# Designing a nanobody against the mRNA interferase of Curtobacterium sp. Leaf261

Target, an mRNA interferase from Curtobacterium sp. Leaf261 (possibly one domain of it): MVIRRGDVHWARLTQTDGLVKRRPVLVVQADRFNRSRIGSVLVVPLTSNTAAGEYPGNVFVPSSVSGLARDSVVTTPEVRSLQRHEVDERIAELPLSLVRDVDRGLRLVLGL

Starting nanobody, numbered sequentially from its first residue: EVQLVESGGGLVQAGGSLRLSCVASGIASISSIMAWYRQPPGNERDWVATIYRDNTFYADSVKGRFTVSRDNAKNTLYLQMNSLEPEDTATYYCWDYKRKIWGQGTLVTVSS

This is the structural model for those sequences.
Amino acid sequence: MVIRRGDVHWARLTQTDGLVKRRPVLVVQADRFNRSRIGSVLVVPLTSNTAAGEYPGNVFVPSSVSGLARDSVVTTPEVRSLQRHEVDERIAELPLSLVRDVDRGLRLVLGL
Amino acid sequence: EVQLVESGGGLVQAGGSLRLSCVASGIASISSIMAWYRQPPGNERDWVATIYRDNTFYADSVKGRFTVSRDNAKNTLYLQMNSLEPEDTATYYCWDYKRKIWGQGTLVTVSS
């Protein structure tokens, strides 16, 4: 399976209660690391709480773009590190305009 | 007190154009995420277009023919509809994702 920055994947996320939940995530790790032997992948989860799209740094993604059943928001403060085997099938590739919005959001929330 | 009011609907022949407006009142500014939906006679409400900041998204059935835009100074959302087809006949609604409110709708009838 090929992992690329800007792709939306299903992923297995461990919740605070210890249960594993299948959630959509956006790959934000640079492709030079994705192509390397590193065992981890940096991702940001998507939420169906579309009001979150108003928060600075977050990015609204319509269902027609994400391939998900519902509109969603990339929650840029929620950067997660997953093992490669926890990243499942690709759902869609985001258009470059939204990837650029995510880039700006990550810079904002990370103080860069 | 916050209200969305659509206007600009009417009867038009196939191949014609219409421009719909959705004026928001009772708020200082419209939400960064706004959409147009339409409900064909006897059918469910279907997504048409979404505007989010500088990004626009369209249902496949309207791509290349419809353009969503907004004027923040006038608290107004627009839908320019060109090359209208009889299948575009519907009541058109604007939607505010943040406030979760609908407009009252404006009827568009496209005759062959």

Every structure here is a computed model, and every verdict on binding comes from scoring a predicted interface, not from an experiment.

## Tyr97His

The first mutant carries one replacement, Tyr97His, in CDR3, the third variable loop. It is less likely to bind than the baseline, here the starting design, by the model. Neither version is placed on the target with any confidence, so there are no contacts to explain the loss. The starting design remains the baseline.

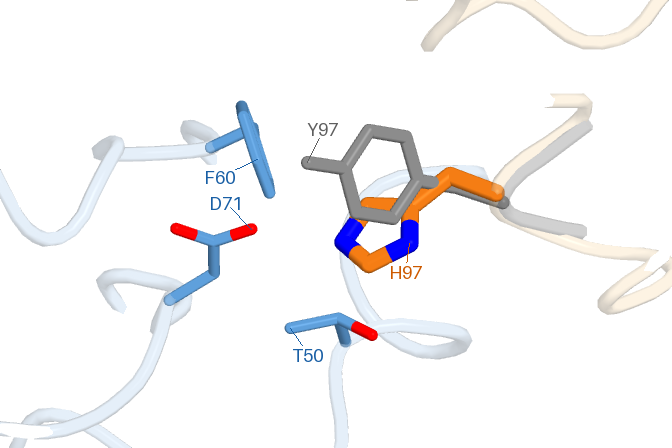
Binder Tyr97His, with the old side chain in gray, the new one in orange and target residues Thr50, Phe60 and Asp71 in blue. Only one of the repeated predictions is pictured each time, with dashes for its possible hydrogen bonds; a bond that most other predictions lack is treated as absent in the text.

## Tyr52Trp, Asn55His and Tyr97His

This mutant combines Tyr97His with two CDR2 replacements, Tyr52Trp and Asn55His. Predicted binding is improved, and a confident interface appears where the baseline had none. Trp52 lies against target Val59, Phe60 and Asp101, and its side chain hydrogen-bonds to the backbone of target Gly53. His55 packs on target Ser97, Leu98 and Asp101 and hydrogen-bonds to Asp101. His97 only grazes the target. Tyr97His did not help by itself, so the gain probably needs one or both CDR2 changes, though nothing here separates them. All three carry forward in the new baseline.

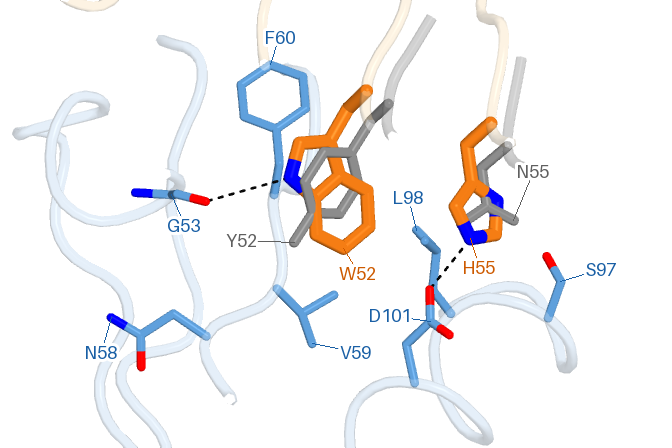
Binder Tyr52Trp and Asn55His beside target Gly53, Asn58, Val59, Phe60, Ser97, Leu98 and Asp101.

## Ile33Asn, Arg53Asn and Phe57Tyr

Here Ile33Asn in CDR1 joins Arg53Asn and Phe57Tyr in CDR2. The model expects this to hurt badly, and the baseline stays. In the baseline, Ile33 packs on target Thr50 and Phe60, the Arg53 side chain hydrogen-bonds to the backbone of target Asn58, and Phe57 rests on target Phe60, Pro62 and Val65. The mutant has no reliable placement, so none of these contacts can be traced. Polar Asn33 may suit the surface of Phe60 poorly, but the three effects cannot be separated.

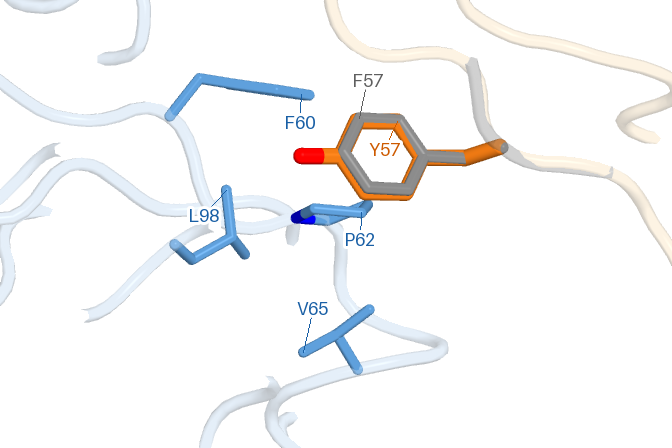
Binder Phe57Tyr, laid onto the baseline's pose, near target Phe60, Pro62, Val65 and Leu98.

## Trp52Val

A single replacement, Trp52Val, brings a large predicted loss, so Trp52 is retained. The baseline tryptophan covers target Val59, Phe60 and Asp101 and hydrogen-bonds to the backbone of Gly53. With valine, the model no longer finds a dependable interface. Valine is hydrophobic too, but it is much smaller and has no polar group in its side chain, which probably leaves both roles unfilled.

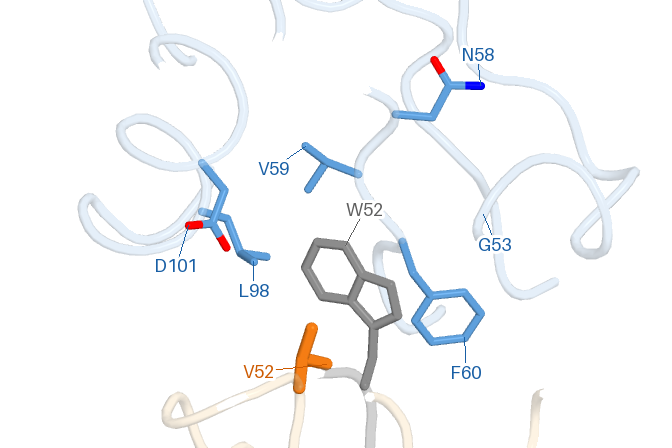
Binder Trp52Val, with target Gly53, Asn58, Val59, Phe60, Leu98 and Asp101.

## Phe57Ala

Phe57Ala, also made alone, is far less likely to bind, by the model. The baseline does not change. Phe57 sits in CDR2 against a hydrophobic patch formed by target Phe60, Pro62 and Val65. Alanine leaves the complex without a confident arrangement. The likely reason is size: a single methyl group cannot cover the area that an aromatic ring does.

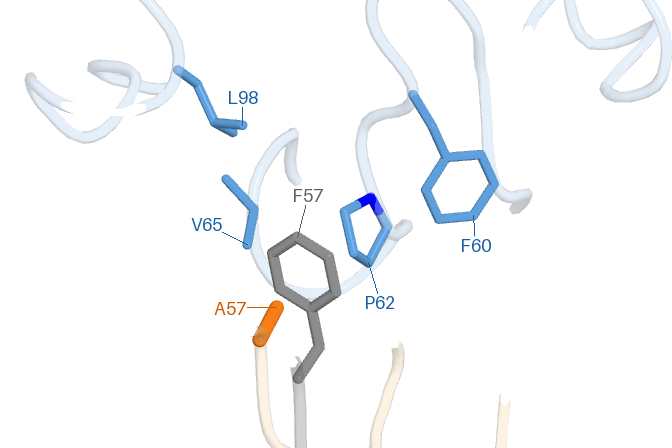
Binder Phe57Ala, with target Phe60, Pro62, Val65 and Leu98.

## Ser31Tyr, Trp52Tyr and Phe57His

This mutant puts tyrosine at 31 in CDR1 and changes two CDR2 aromatics, Trp52Tyr and Phe57His. Predicted binding is greatly reduced, and the baseline is kept. Ser31 touches target Glu54 only lightly, whereas Trp52 and Phe57 both have broad contacts, and no trustworthy interface survives the triple change. Both CDR2 residues remain ring-bearing, so aromaticity alone does not seem to be enough, but the share of each replacement is unknown.

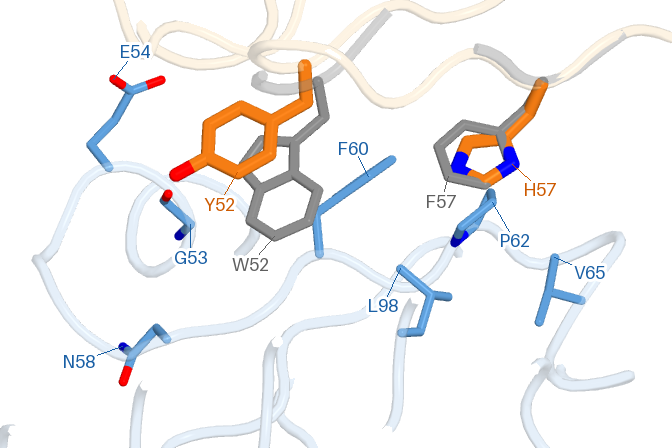
Binder Phe57His and Trp52Tyr, laid onto the baseline's pose, with target Gly53, Glu54, Asn58, Phe60, Pro62, Val65 and Leu98.

## His97Val

With His97Val alone, predicted binding is essentially unchanged, and the baseline stands. His97 lightly meets target Thr50, Phe60 and Asp71; Val97 keeps only a light touch on Thr50. The hydrogen bond from binder Arg53 to the backbone of target Asn58 also disappears from the model. A side chain with so little contact probably has little to lose, which would fit the flat result.

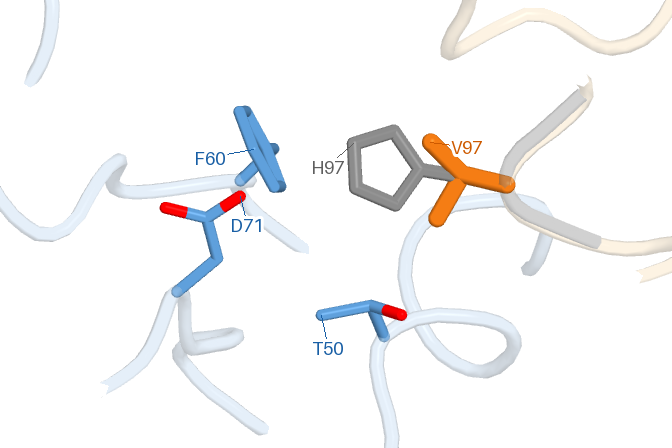
Binder His97Val, with target Thr50, Phe60 and Asp71.

## Trp52Asn

Trp52Asn is expected to hurt severely, and Trp52 again stays in the baseline. Asparagine, unlike valine, has a polar side chain able to hydrogen-bond, yet the contacts with target Gly53, Val59, Phe60 and Asp101 are not recovered in any confident model. What asparagine lacks is a large hydrophobic surface, and that is the probable cause.

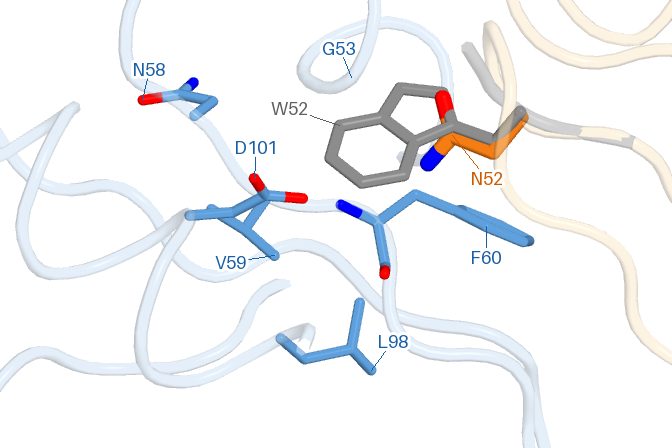
Binder Trp52Asn, laid onto the baseline's pose, with target Gly53, Asn58, Val59, Phe60, Leu98 and Asp101.

## Ser32Val, Ile33Val and Phe57Asn

Two CDR1 replacements, Ser32Val and Ile33Val, are combined with Phe57Asn in CDR2. The result is a steep predicted loss, with no change to the baseline. Ser32 hydrogen-bonds to target Glu54 through both its backbone and its side chain, Ile33 packs on target Thr50 and Phe60, and Phe57 covers the Phe60, Pro62 and Val65 patch. The mutant yields no reliable interface. Valine's side chain cannot replace the serine's hydrogen bond, which may contribute, but the blame cannot be divided.

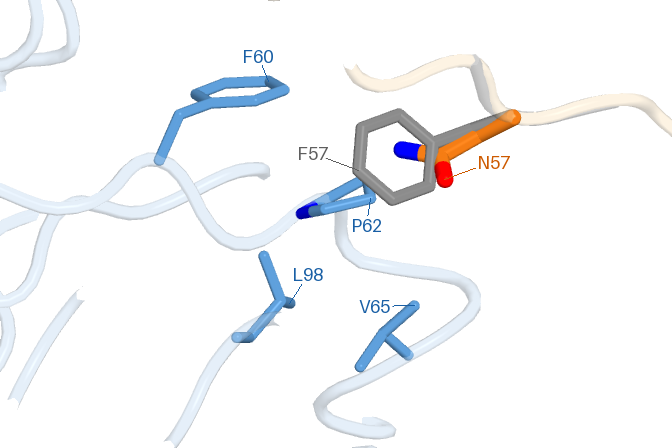
Binder Phe57Asn, laid onto the baseline's pose, with target Phe60, Pro62, Val65 and Leu98.

## Arg53Ile

Arg53Ile, tested alone, is less likely to bind, by the model, though the drop is milder than those at Trp52 or Phe57. Arg53 therefore stays. Its side chain hydrogen-bonds to the backbone of target Asn58, and the mutant has no confident pose in which to look for a substitute. Isoleucine has neither charge nor a hydrogen-bonding group in its side chain, a plausible reason for the loss.

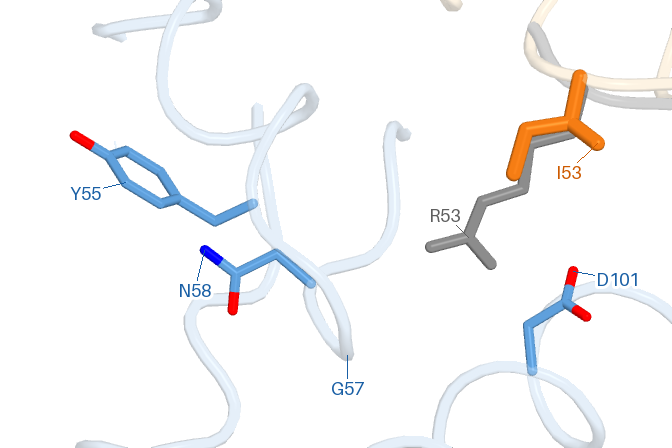
Binder Arg53Ile, with target Tyr55, Gly57, Asn58 and Asp101.

## Trp52Phe, Arg53Glu and His55Tyr

Three neighbors in CDR2 change together: Trp52Phe, Arg53Glu and His55Tyr. A large predicted loss follows, and the baseline is retained. All three original residues have work to do: Trp52 on target Val59, Phe60 and Asp101, Arg53 at the backbone of Asn58, and His55 on Ser97, Leu98 and Asp101. None of that can be assigned in the mutant. Phenylalanine lacks a polar group to renew tryptophan's hydrogen bond to Gly53, but this may be only part of the story.

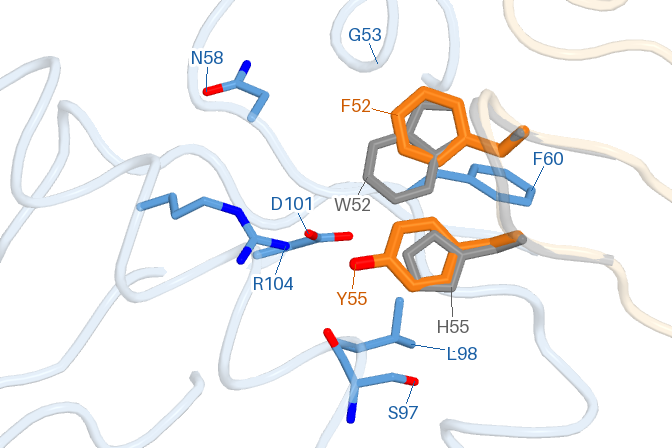
Binder Trp52Phe and His55Tyr, laid onto the baseline's pose, with target Gly53, Asn58, Phe60, Ser97, Leu98, Asp101 and Arg104.

## Trp52Tyr, Phe57Ile and His97Val

This mutant joins Trp52Tyr and Phe57Ile in CDR2 to His97Val in CDR3. The model predicts much weaker binding, so nothing is carried forward. Because His97Val is neutral alone in this same baseline, the damage more likely comes from the CDR2 pair. Isoleucine is hydrophobic but not aromatic, and may cover target Phe60, Pro62 and Val65 less well than phenylalanine. The effect of Trp52Tyr cannot be separated from it.

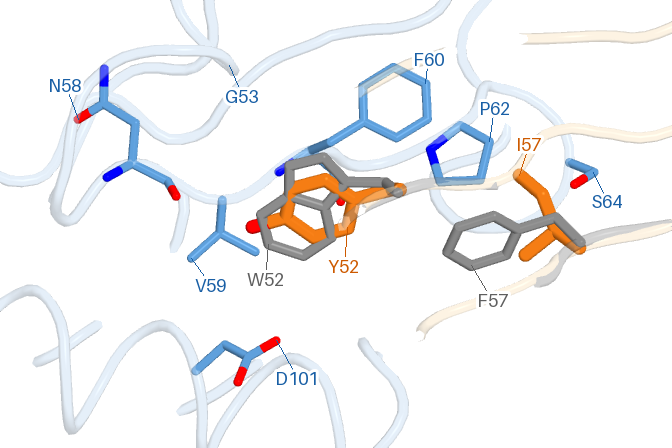
Binder Trp52Tyr and Phe57Ile, laid onto the baseline's pose, with target Gly53, Asn58, Val59, Phe60, Pro62, Ser64 and Asp101.

## Ser31Asn, Ile33Val and Trp52Arg

Ser31Asn and Ile33Val in CDR1 accompany Trp52Arg in CDR2. Binding is predicted to suffer heavily, and the baseline is untouched. Ser31 has only a faint contact with target Glu54, while Ile33 and Trp52 both pack on target Phe60. The mutant offers no dependable contacts. Arginine places a positive charge where tryptophan meets hydrophobic Val59 and Phe60, a likely handicap, but the other two changes may matter as well.

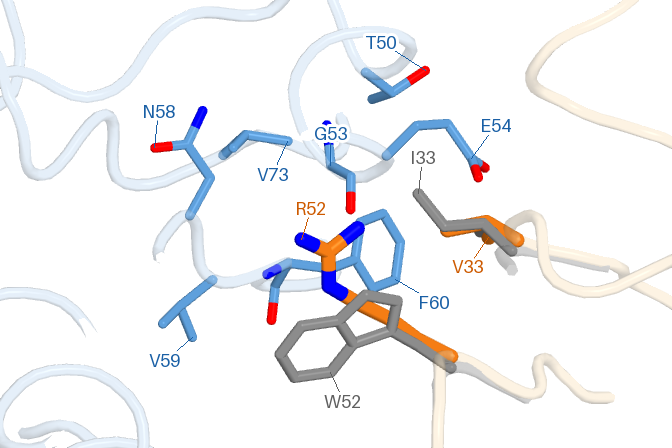
Binder Trp52Arg and Ile33Val, laid onto the baseline's pose, with target Thr50, Gly53, Glu54, Asn58, Val59, Phe60 and Val73.

## Ile33Trp

Ile33Trp, alone in CDR1, is far less likely to bind, by the model, and isoleucine is kept. Ile33 packs on target Thr50 and Phe60, contacts that cannot be confirmed once tryptophan is there. Both side chains are largely hydrophobic, so size is the likelier problem: tryptophan is far bulkier and may not fit the space.

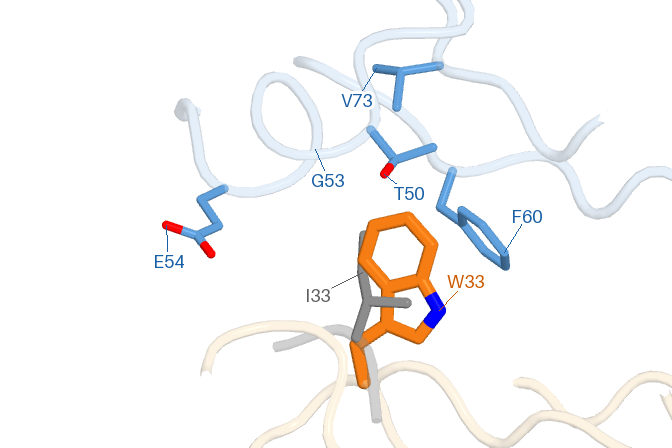
Binder Ile33Trp, with target Thr50, Gly53, Glu54, Phe60 and Val73.

## Ser31Gly

The single CDR1 replacement Ser31Gly gives a large predicted gain and becomes part of the new baseline. Position 31 itself hardly changes, with a slight contact to target Glu54 before and after. The difference shows up in CDR3, where binder His97 now packs on target Thr50 and hydrogen-bonds to it. Glycine, with no side chain, may allow the loops to settle differently, but the contacts do not show how.

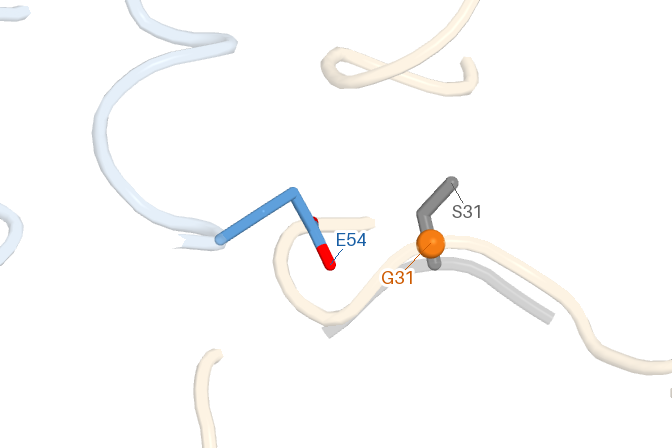
Binder Ser31Gly, with target Glu54.

## Phe57Tyr

Phe57Tyr returns, this time alone, and predicted binding is improved. Tyr57 enters the baseline. It packs on the same target residues as phenylalanine did, Phe60, Pro62 and Val65, while binder Trp47 loses its contact with target Ser64. Tyrosine keeps the aromatic ring and adds a hydroxyl group, but no new contact accounts for the gain. The earlier failure of this replacement alongside Ile33Asn and Arg53Asn therefore more likely reflects those partners, although the baseline has since changed.

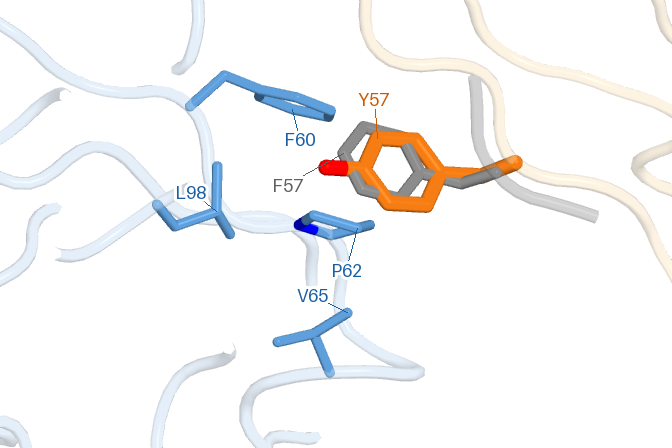
Binder Phe57Tyr, with target Phe60, Pro62, Val65 and Leu98.

## Ser32Asn, Arg53Lys and Asp54Glu

Ser32Asn in CDR1 is combined with Arg53Lys and Asp54Glu in CDR2. The trio is more likely to bind, by the model, and all of it carries forward. Asn32 keeps the backbone hydrogen bond to target Glu54, packs on that residue, and adds a side-chain hydrogen bond to the backbone of Gly53. Lys53 preserves Arg53's salt bridge with target Asp101 and is no longer close to the like charge of Arg104. Glu54 of the binder, however, lies near Asp101, also negative. Binder Lys98 gains a salt bridge with target Glu54. Which replacement matters most is unresolved.

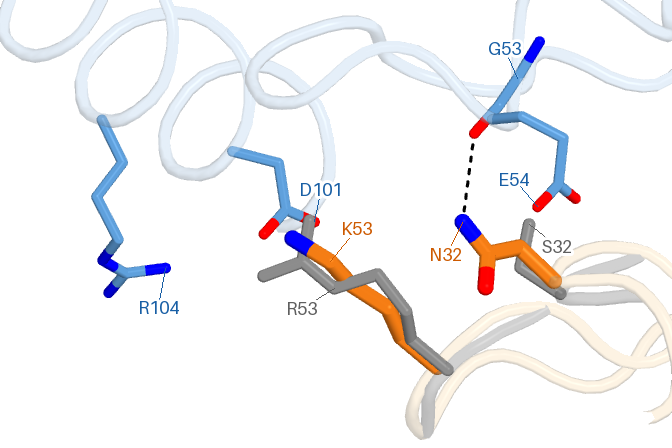
Binder Ser32Asn and Arg53Lys, with target Gly53, Glu54, Asp101 and Arg104.

## Asn32Glu, Glu54Lys and Tyr57Asp

Three charge-altering replacements, Asn32Glu, Glu54Lys and Tyr57Asp, are made together. They are expected to hurt badly, and the baseline holds. Swapping binder Glu54 for lysine would remove a like charge near target Asp101, yet the whole mutant loses its confident interface. Asp57 puts a negative charge against hydrophobic Phe60, Pro62 and Val65, a probable liability, though the three effects remain entangled.

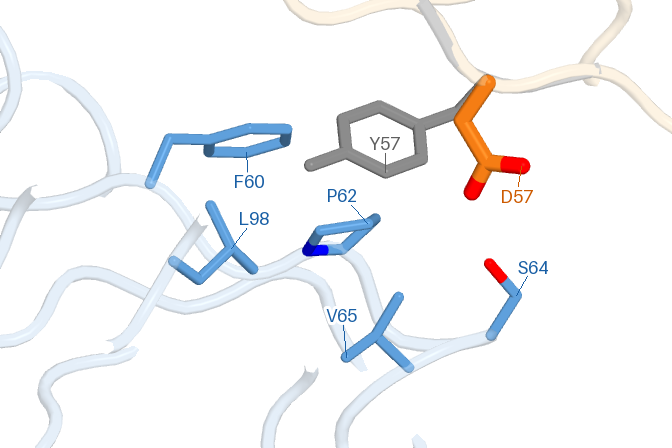
Binder Tyr57Asp, laid onto the baseline's pose, with target Phe60, Pro62, Ser64, Val65 and Leu98.

## Asn32Leu

Asn32Leu alone causes a large predicted loss and is not adopted. Leu32 still packs on target Glu54 and keeps the backbone hydrogen bond to it, but the side-chain hydrogen bond to the backbone of Gly53 is gone, as expected for a nonpolar residue. Other contacts go too: Ile33 on Thr50, and the salt bridges from binder Lys53 to Asp101 and Lys98 to Glu54. A new backbone hydrogen bond from Ile33 to Glu54 does not offset this in the model.

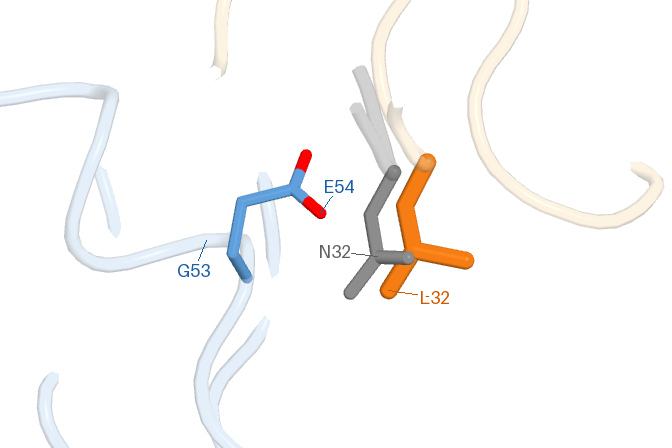
Binder Asn32Leu, with target Gly53 and Glu54.

## The best design

The strongest prediction belongs to the baseline that contains Ser32Asn, Arg53Lys and Asp54Glu. It is far more likely to bind than the starting design, by the model, and also carries Ser31Gly, Tyr52Trp, Asn55His, Phe57Tyr and Tyr97His.

Best design: EVQLVESGGGLVQAGGSLRLSCVASGIASIGNIMAWYRQPPGNERDWVATIWKEHTYYADSVKGRFTVSRDNAKNTLYLQMNSLEPEDTATYYCWDHKRKIWGQGTLVTVSS

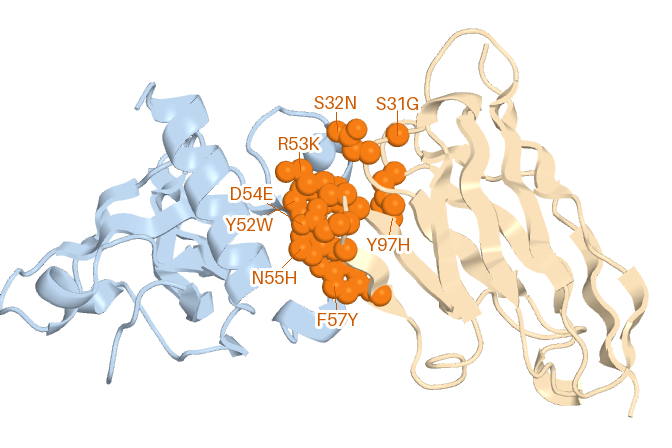
The whole final complex, with the target in pale blue, the binder in pale orange and the side chains that differ from the start as orange spheres.

## What this target wants from a binder

The predictions favor a hydrophobic core centered on target Phe60, ringed by polar and charged contacts. Position 52 calls for tryptophan: valine and asparagine each fail alone, and tyrosine, phenylalanine and arginine fail in company. Position 57 needs an aromatic ring, with tyrosine preferred to phenylalanine; avoid alanine, and be wary of histidine, asparagine, isoleucine and aspartate, tested only in combinations. Keep isoleucine at 33, since tryptophan is too much there, while valine and asparagine appear only in failed groups.

Around that core, a positive side chain at 53 suits target Asp101; isoleucine is unfavorable. Histidine at 55 also reaches Asp101, though its own contribution is never isolated. At 32, asparagine is favored over leucine. Glycine at 31 is strongly favored over serine.

Some questions stay open. Histidine at 97 gains its contacts with Thr50 only after Ser31Gly, so the earlier neutral result with valine may no longer apply. Glutamate at 54 sits near Asp101 and has not been tested alone. Lys98 and Lys100, which reach target Glu54 and Asn49, have never been varied; the model gives reason to keep them.